# Tuning a minibinder against a Streptomyces HEPN domain protein

The starting design is a 76-residue minibinder that lays two helices against a SAV-6107-like HEPN domain-containing protein from Streptomyces. All structures and binding effects here are computed, not measured.

Target: MRAEAPVHRWPDVGRMVDWRSADALVLTADSVLNRAVEAPPARELVEERSRRLRRGLGEWCEVFAGATHPGARALVRAGRRRVSRPEGGGGEENAWLVLRQVAALVRGFHDLAVRLRGHEGAESP

Starting design: MKKKKEKKKKLKKLKKRLKNLKKFFKDDEKDFKEDKRTASPEDRPTFKKYMKTLKKLFDEFMKFLKKEIKKVKKKK

Computed backbone of the complex, before any changes:
């Protein structure tokens, strides 16, 4: 019997995540990351993308808030640092740089959640 | 000269952004380094990927800002 304490507490991502919305959001994150860093889009687009990606990142941080795994906790801390800093302060160029970081974290959370969902699915008959 | 004053101000602004970027990455790197060794083997590749992605973005931003600083120093 492996009666050891639960090694890590993970969210039930299959039940907690709106996968249609999450999948759509990660496509937005990918479009940000695929764009060249030296070619920022228009300010209006950066702000629009930032609003959506920061909201989604905040939701991811809430999904993983109770996770005890050190890597998940680091992702949550990194995400909360970006979510709590409105529009990146310091102007348009800084906002674009921060948006790319937010997008990378959204992609990271999405990858992690997909991996966890796959593990849960393996238990299915 | 007016143009020299604008150049100095722009340079100062760019250098400040470089410092802010370093701080963002330093905080992320600290968190990930401290936790990397405790990740289970099955999760380690995922967290390594996150760190690699953030490092790549950091390097891109560093390169971009350094280029802008060089341009301003050459009176552009």
């Amino acid at each position: 019997m492996r009666a050891e304490a639960p090694v890590h507490r993970w969210p039930d991502v299959g039940r907690m995540v709106d996968w249609r919305s999450a999948d759509a959001l990660v496509l937005t994150a990918d479009s940000v990351l695929n764009r060249a860093v030296e070619a920022p889009p228009a300010r209006e687009l950066v702000e629009e993308r930032s609003r959506r990606l920061r909201r989604g990142l905040g939701e991811w941080c809430e999904v993983f808030a109770g996770a005890t795994h050190p890597g998940a906790r680091a992702l949550v801390r990194a995400g909360r640092r970006r979510v709590s800093r409105p529009e990146g302060g310091g102007g348009e160029e800084n906002a674009w740089l921060v948006l790319r970081q937010v997008a990378a974290l959204v992609r990271g959370f999405h990858d992690l959640a997909v991996r966890l969902r796959g593990h849960e699915g393996a238990e299915s008959p | 000269m007016k143009k020299k004053k604008e150049k100095k101000k722009k340079l100062k602004k760019l250098k400040k952004r470089l410092k802010n970027l370093k701080k963002f990455f330093k905080d992320d790197e600290k968190d990930f380094k401290e936790d990397k060794r405790t990740a289970s083997p099955e999760d380690r590749p995922t967290f390594k990927k996150y760190m690699k992605t953030l490092k790549k973005l950091f390097d891109e931003f560093m390169k971009f800002l350094k280029k802008e600083i060089k341009k301003v120093k050459k009176k552009k």

On the binder's first helix, Asp28, Asp31 and Asp35 face a patch of target arginines: Arg77, Arg81 and Arg82. The second helix pairs Asp43 with target Arg115 and Glu60 with target Arg100, with hydrophobic packing between them. Each variant is built from and compared with the parent sequence, the best design so far.

## K10R

Q: If we introduce K10R, should we expect the binder to improve?

A: Yes, improvement is expected. On the first helix, Lys10 has no lasting contact, while arginine just grazes target Glu93. Charge attraction may help, though the contact is slim evidence. K10R joins the parent sequence.

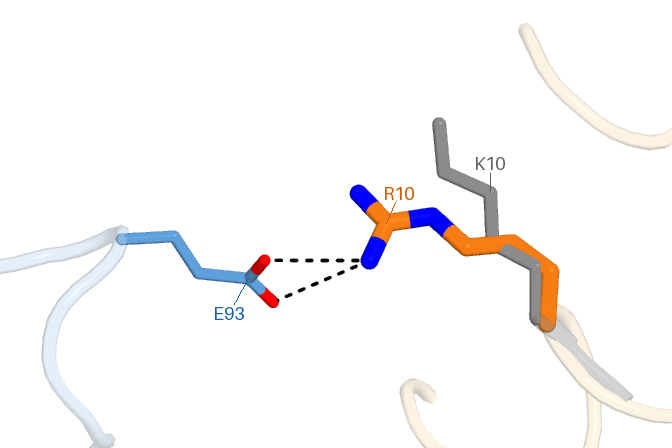
K10R near target Glu93, with the old side chain gray, the new one orange and target residues blue. Only one of the repeated predictions is pictured each time, with dashes for its possible hydrogen bonds; some don't hold up in repeat predictions, and the text doesn't count them.

## D28E+E60M+F64I

Q: Is this binder improved by D28E+E60M+F64I?

A: It appears not; predicted binding worsens sharply. In the parent sequence, Asp28 forms salt bridges with target Arg81 and Arg82, Glu60 pairs with target Arg100, and Phe64 rests on target Leu97. The variant cannot be placed reliably, and no single substitution can be blamed.

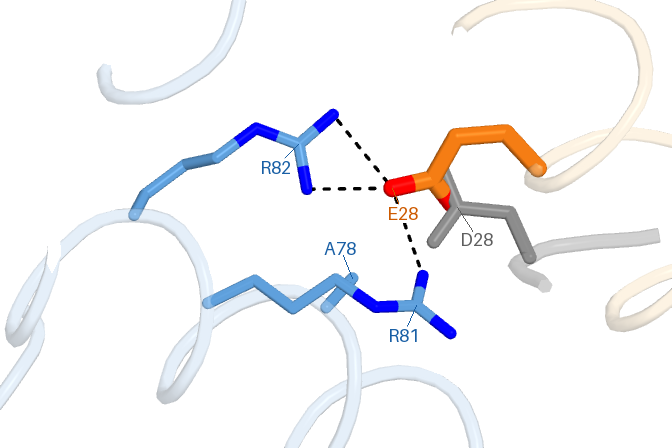
D28E beside target Ala78, Arg81 and Arg82.

## D35Y

Q: In which direction does D35Y push binding?

A: Downward, by prediction. Binder Asp35 hydrogen-bonds to the backbone of target Gly71, near the start of a helix. Tyrosine lies against target His69, Pro70 and Gly71 without that bond, and its ring may be too bulky here.

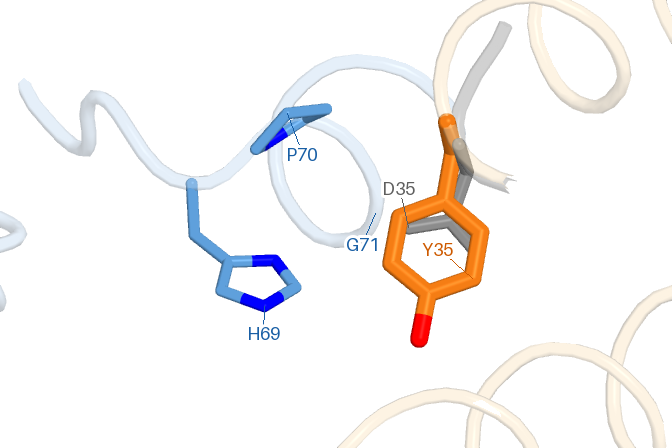
D35Y beside target His69, Pro70 and Gly71.

## E60K

Q: Should we expect E60K to improve the binder?

A: No, expect a steep decline. Binder Glu60 forms a salt bridge with target Arg100, so lysine probably turns attraction into repulsion. No dependable binding arrangement emerges.

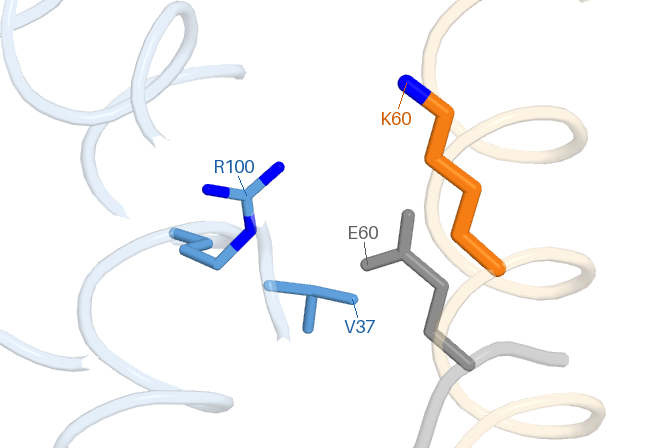
E60K with target Val37 and Arg100.

## D28Y

Q: Does D28Y improve this binder?

A: It appears not; computed binding is far worse, and the binder's placement becomes uncertain. A bulky, neutral ring presumably cannot replace Asp28's salt bridges to target Arg81 and Arg82.

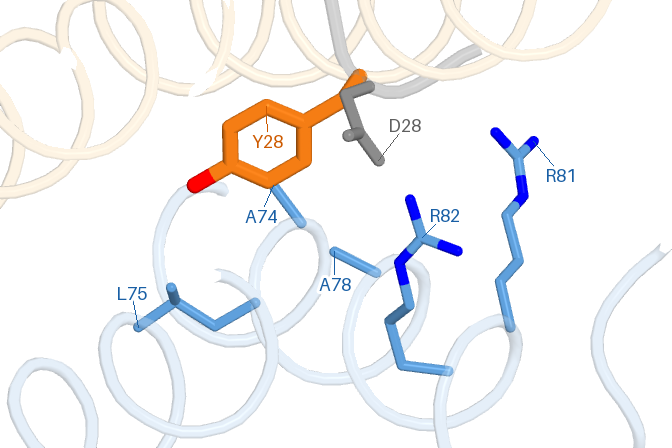
D28Y with target Ala78, Arg81 and Arg82.

## F47Q

Q: Which way does F47Q push binding?

A: Downward, in the model. On the second helix, Phe47 nestles among target His69, Gly71, Ala72, Leu75 and Leu112, while polar glutamine keeps only Gly71. The binder shifts, gaining packing elsewhere but losing Asp31's salt bridge to target Arg77. The ring likely helps seat it.

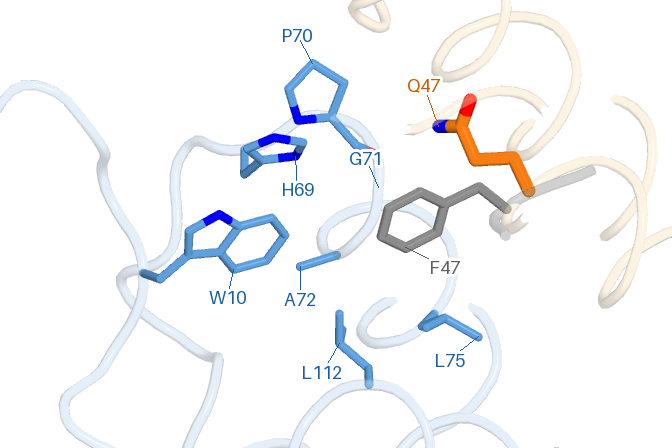
F47Q among target His69, Gly71, Ala72, Leu75 and Leu112.

## D43N

Q: If we introduce D43N, should we expect improvement?

A: No, expect a large decline. Early in the second helix, Asp43 hydrogen-bonds to target His69 and pairs with target Arg115. Asparagine is similar in size but neutral. Losing the salt bridge with nothing to compensate may matter, though the variant's structure is too uncertain to tell.

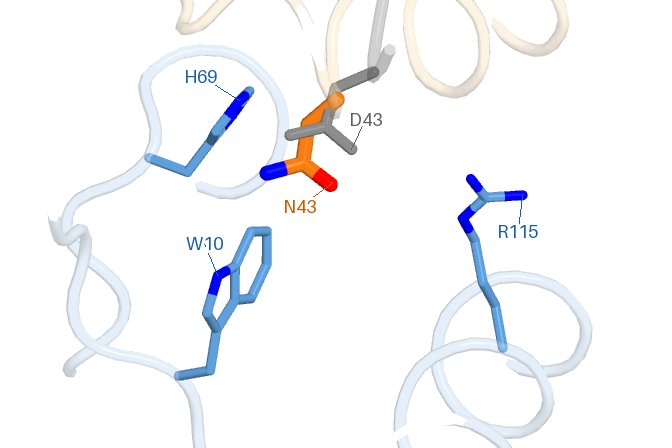
D43N with target Trp10, His69 and Arg115.

## D35M

Q: Is this binder improved by D35M?

A: It appears not; predicted binding hardly changes. Methionine stays against target Pro70 and Gly71 but gives up aspartate's backbone hydrogen bond. That bond seems dispensable, making shape a likelier explanation for tyrosine's result.

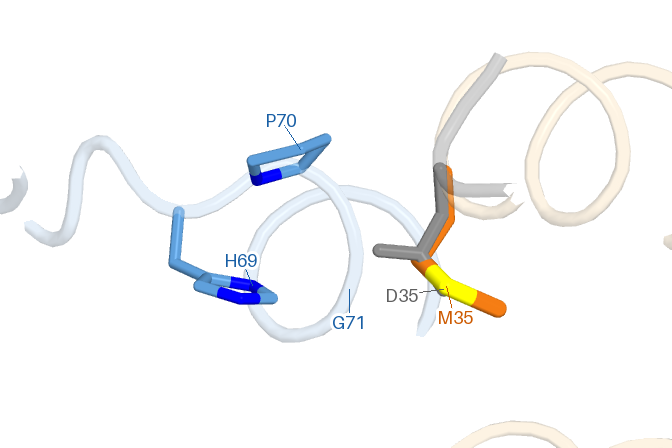
D35M beside target His69, Pro70 and Gly71.

## R17Y

Q: In which direction does R17Y push binding?

A: Sharply downward, by prediction, with no trustworthy placement. On the first helix, Arg17 only brushes target Gly90, Gly91 and Asn94, which hardly explains the drop. Its charge may matter, since it pairs with target Glu93 in the starting design.

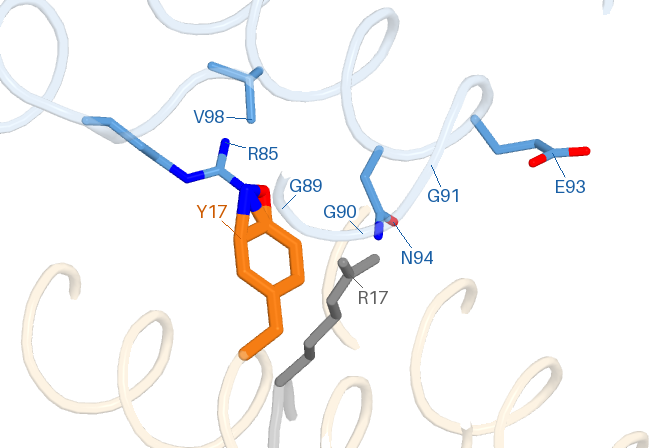
R17Y near target Gly90, Gly91, Glu93 and Asn94.

## F24D

Q: Should we expect the binder to improve with F24D?

A: Yes, a large improvement is expected. On the first helix, Phe24 leans on target Arg81, whereas aspartate forms a salt bridge with target Arg85. An acid plausibly suits this arginine-rich surface better. Binder Arg17 and Asp35 also gain hydrogen bonds to the target backbone, although some packing around target His69 is lost. The parent sequence now carries K10R+F24D.

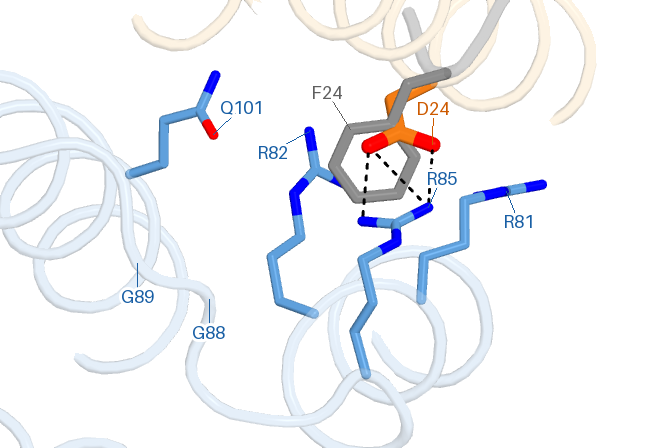
F24D with target Arg81, Arg82 and Arg85.

## D35Q

Q: Does D35Q improve this binder?

A: It appears not; modelled binding stays about level. Glutamine loses aspartate's salt bridge to target Arg73, but keeps the same packing and hydrogen-bonds to the backbone of target Pro70 and Ala74. Charge seems optional here. The parent sequence retains Asp35.

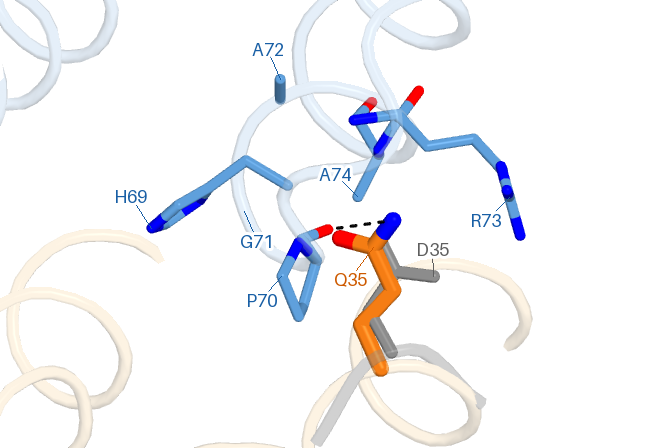
D35Q with target Pro70, Gly71, Arg73 and Ala74.

## E60K on the K10R+F24D parent sequence

Q: Which way does E60K push binding in this background?

A: Steeply downward, as computed. This time the structure shows Lys60 close to target Arg100, two positive charges where glutamate made a salt bridge, which supports the repulsion idea. Binder Asp35, Thr46 and Tyr50 also lose hydrogen bonds.

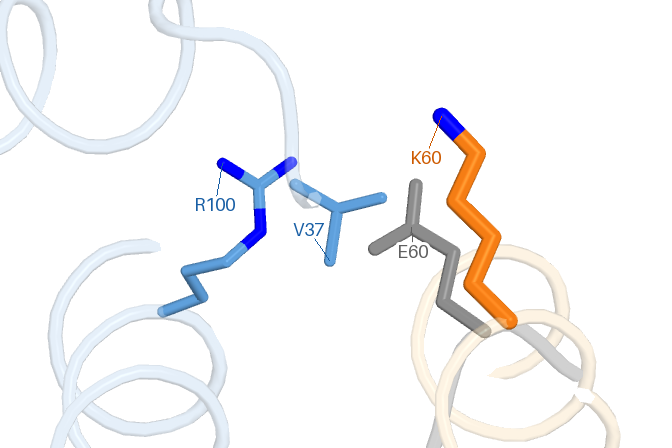
E60K beside target Val37 and Arg100.

## F32G+F47L+E60A

Q: If we introduce F32G+F47L+E60A, should we expect improvement?

A: No, expect a severe decline, with no reliable complex. The variant removes Phe32's ring from target Ala74 and Leu75, Phe47's ring from target Pro70 and Gly71, and Glu60's charge from target Arg100. Glycine may also loosen the first helix, but these effects cannot be separated.

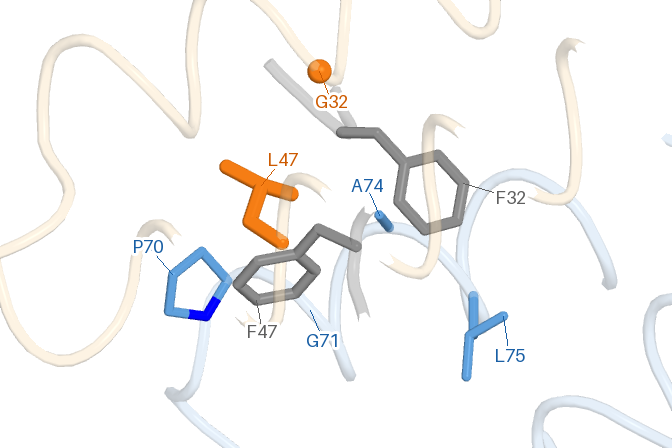
F47L and F32G with target Pro70, Gly71, Ala74 and Leu75.

## D43Q+Y50T+F61S

Q: Is this binder improved by D43Q+Y50T+F61S?

A: It appears so; predicted binding improves. On the second helix, Gln43 trades the salt bridge with target Arg115 for contact with target His69. Thr50 still touches target Gly108, without tyrosine's hydrogen bond or its reach to target Leu75. Ser61 keeps only target Leu97 from phenylalanine's broader footprint.

Meanwhile, binder Thr46 loses its hydrogen bond to target Arg115 but meets target Leu112, and binder Phe64 settles against target Val37 and Glu38. This repacking may offset the losses, though no substitution can be credited alone. All three enter the parent sequence.

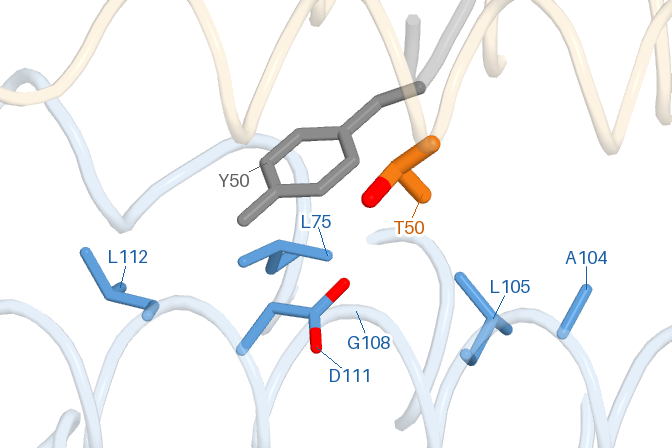
Y50T with target Leu75, Gly108 and Leu112.

## T46F

Q: In which direction does T46F push binding?

A: Nowhere much; the prediction stays put. Binder Thr46 touches target Asp111 and Leu112, while phenylalanine touches target Asp111 and Arg115. The trade looks even, and threonine stays.

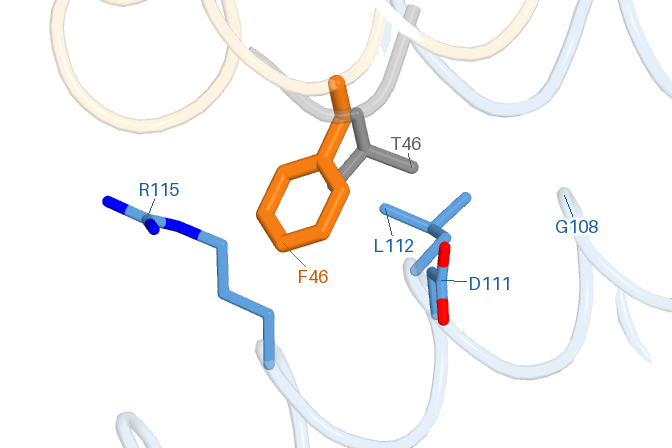
T46F with target Asp111, Leu112 and Arg115.

## L57V

Q: Should we expect L57V to improve the binder?

A: No, expect no meaningful change. On the second helix, the shorter valine keeps leucine's contact with target Arg100 and exchanges target Leu33 for Gln101. Binder Thr53 and Leu54 now reach target Ala104, perhaps compensating. Leucine is retained.

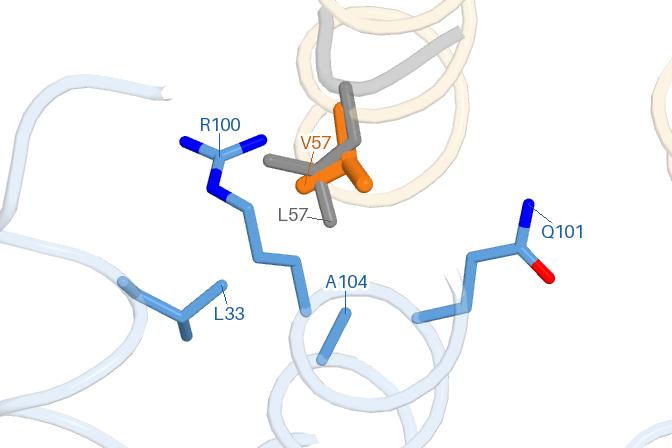
L57V with target Leu33, Arg100, Gln101 and Ala104.

## What this target wants from a binder

The best design carries K10R+F24D+D43Q+Y50T+F61S and is predicted to bind far better than the start, with a confidently modelled interface.

Final design: MKKKKEKKKRLKKLKKRLKNLKKDFKDDEKDFKEDKRTASPEQRPTFKKTMKTLKKLFDESMKFLKKEIKKVKKKK

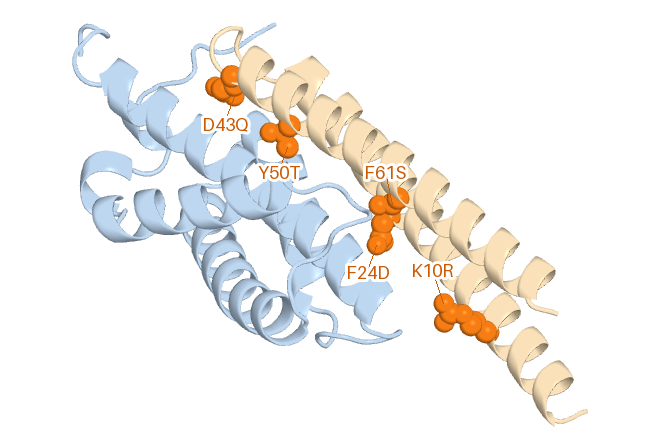
The final complex, with the target pale blue, the binder pale orange and side chains that differ from the start as orange spheres.

The predictions favor matching charges: binder aspartates at 24, 27, 28 and 31 against target Arg77, Arg81, Arg82 and Arg85, binder Glu60 against target Arg100, and binder arginines at 10 and 17 near target Glu93. They also favor keeping binder Phe47 by target Gly71. Binder Phe32 and Phe64 supply further packing, though neither is tested alone.

Other binder positions look more forgiving. Position 35 accepts aspartate, methionine or glutamine, 46 takes threonine or phenylalanine, and 57 takes leucine or valine. Gln43 and the smaller, polar Thr50 and Ser61 are supported only as a set.

The predictions argue against lysine at binder position 60, tyrosine at 17, 28 or 35, glutamine at 47, and a lone change to asparagine at 43.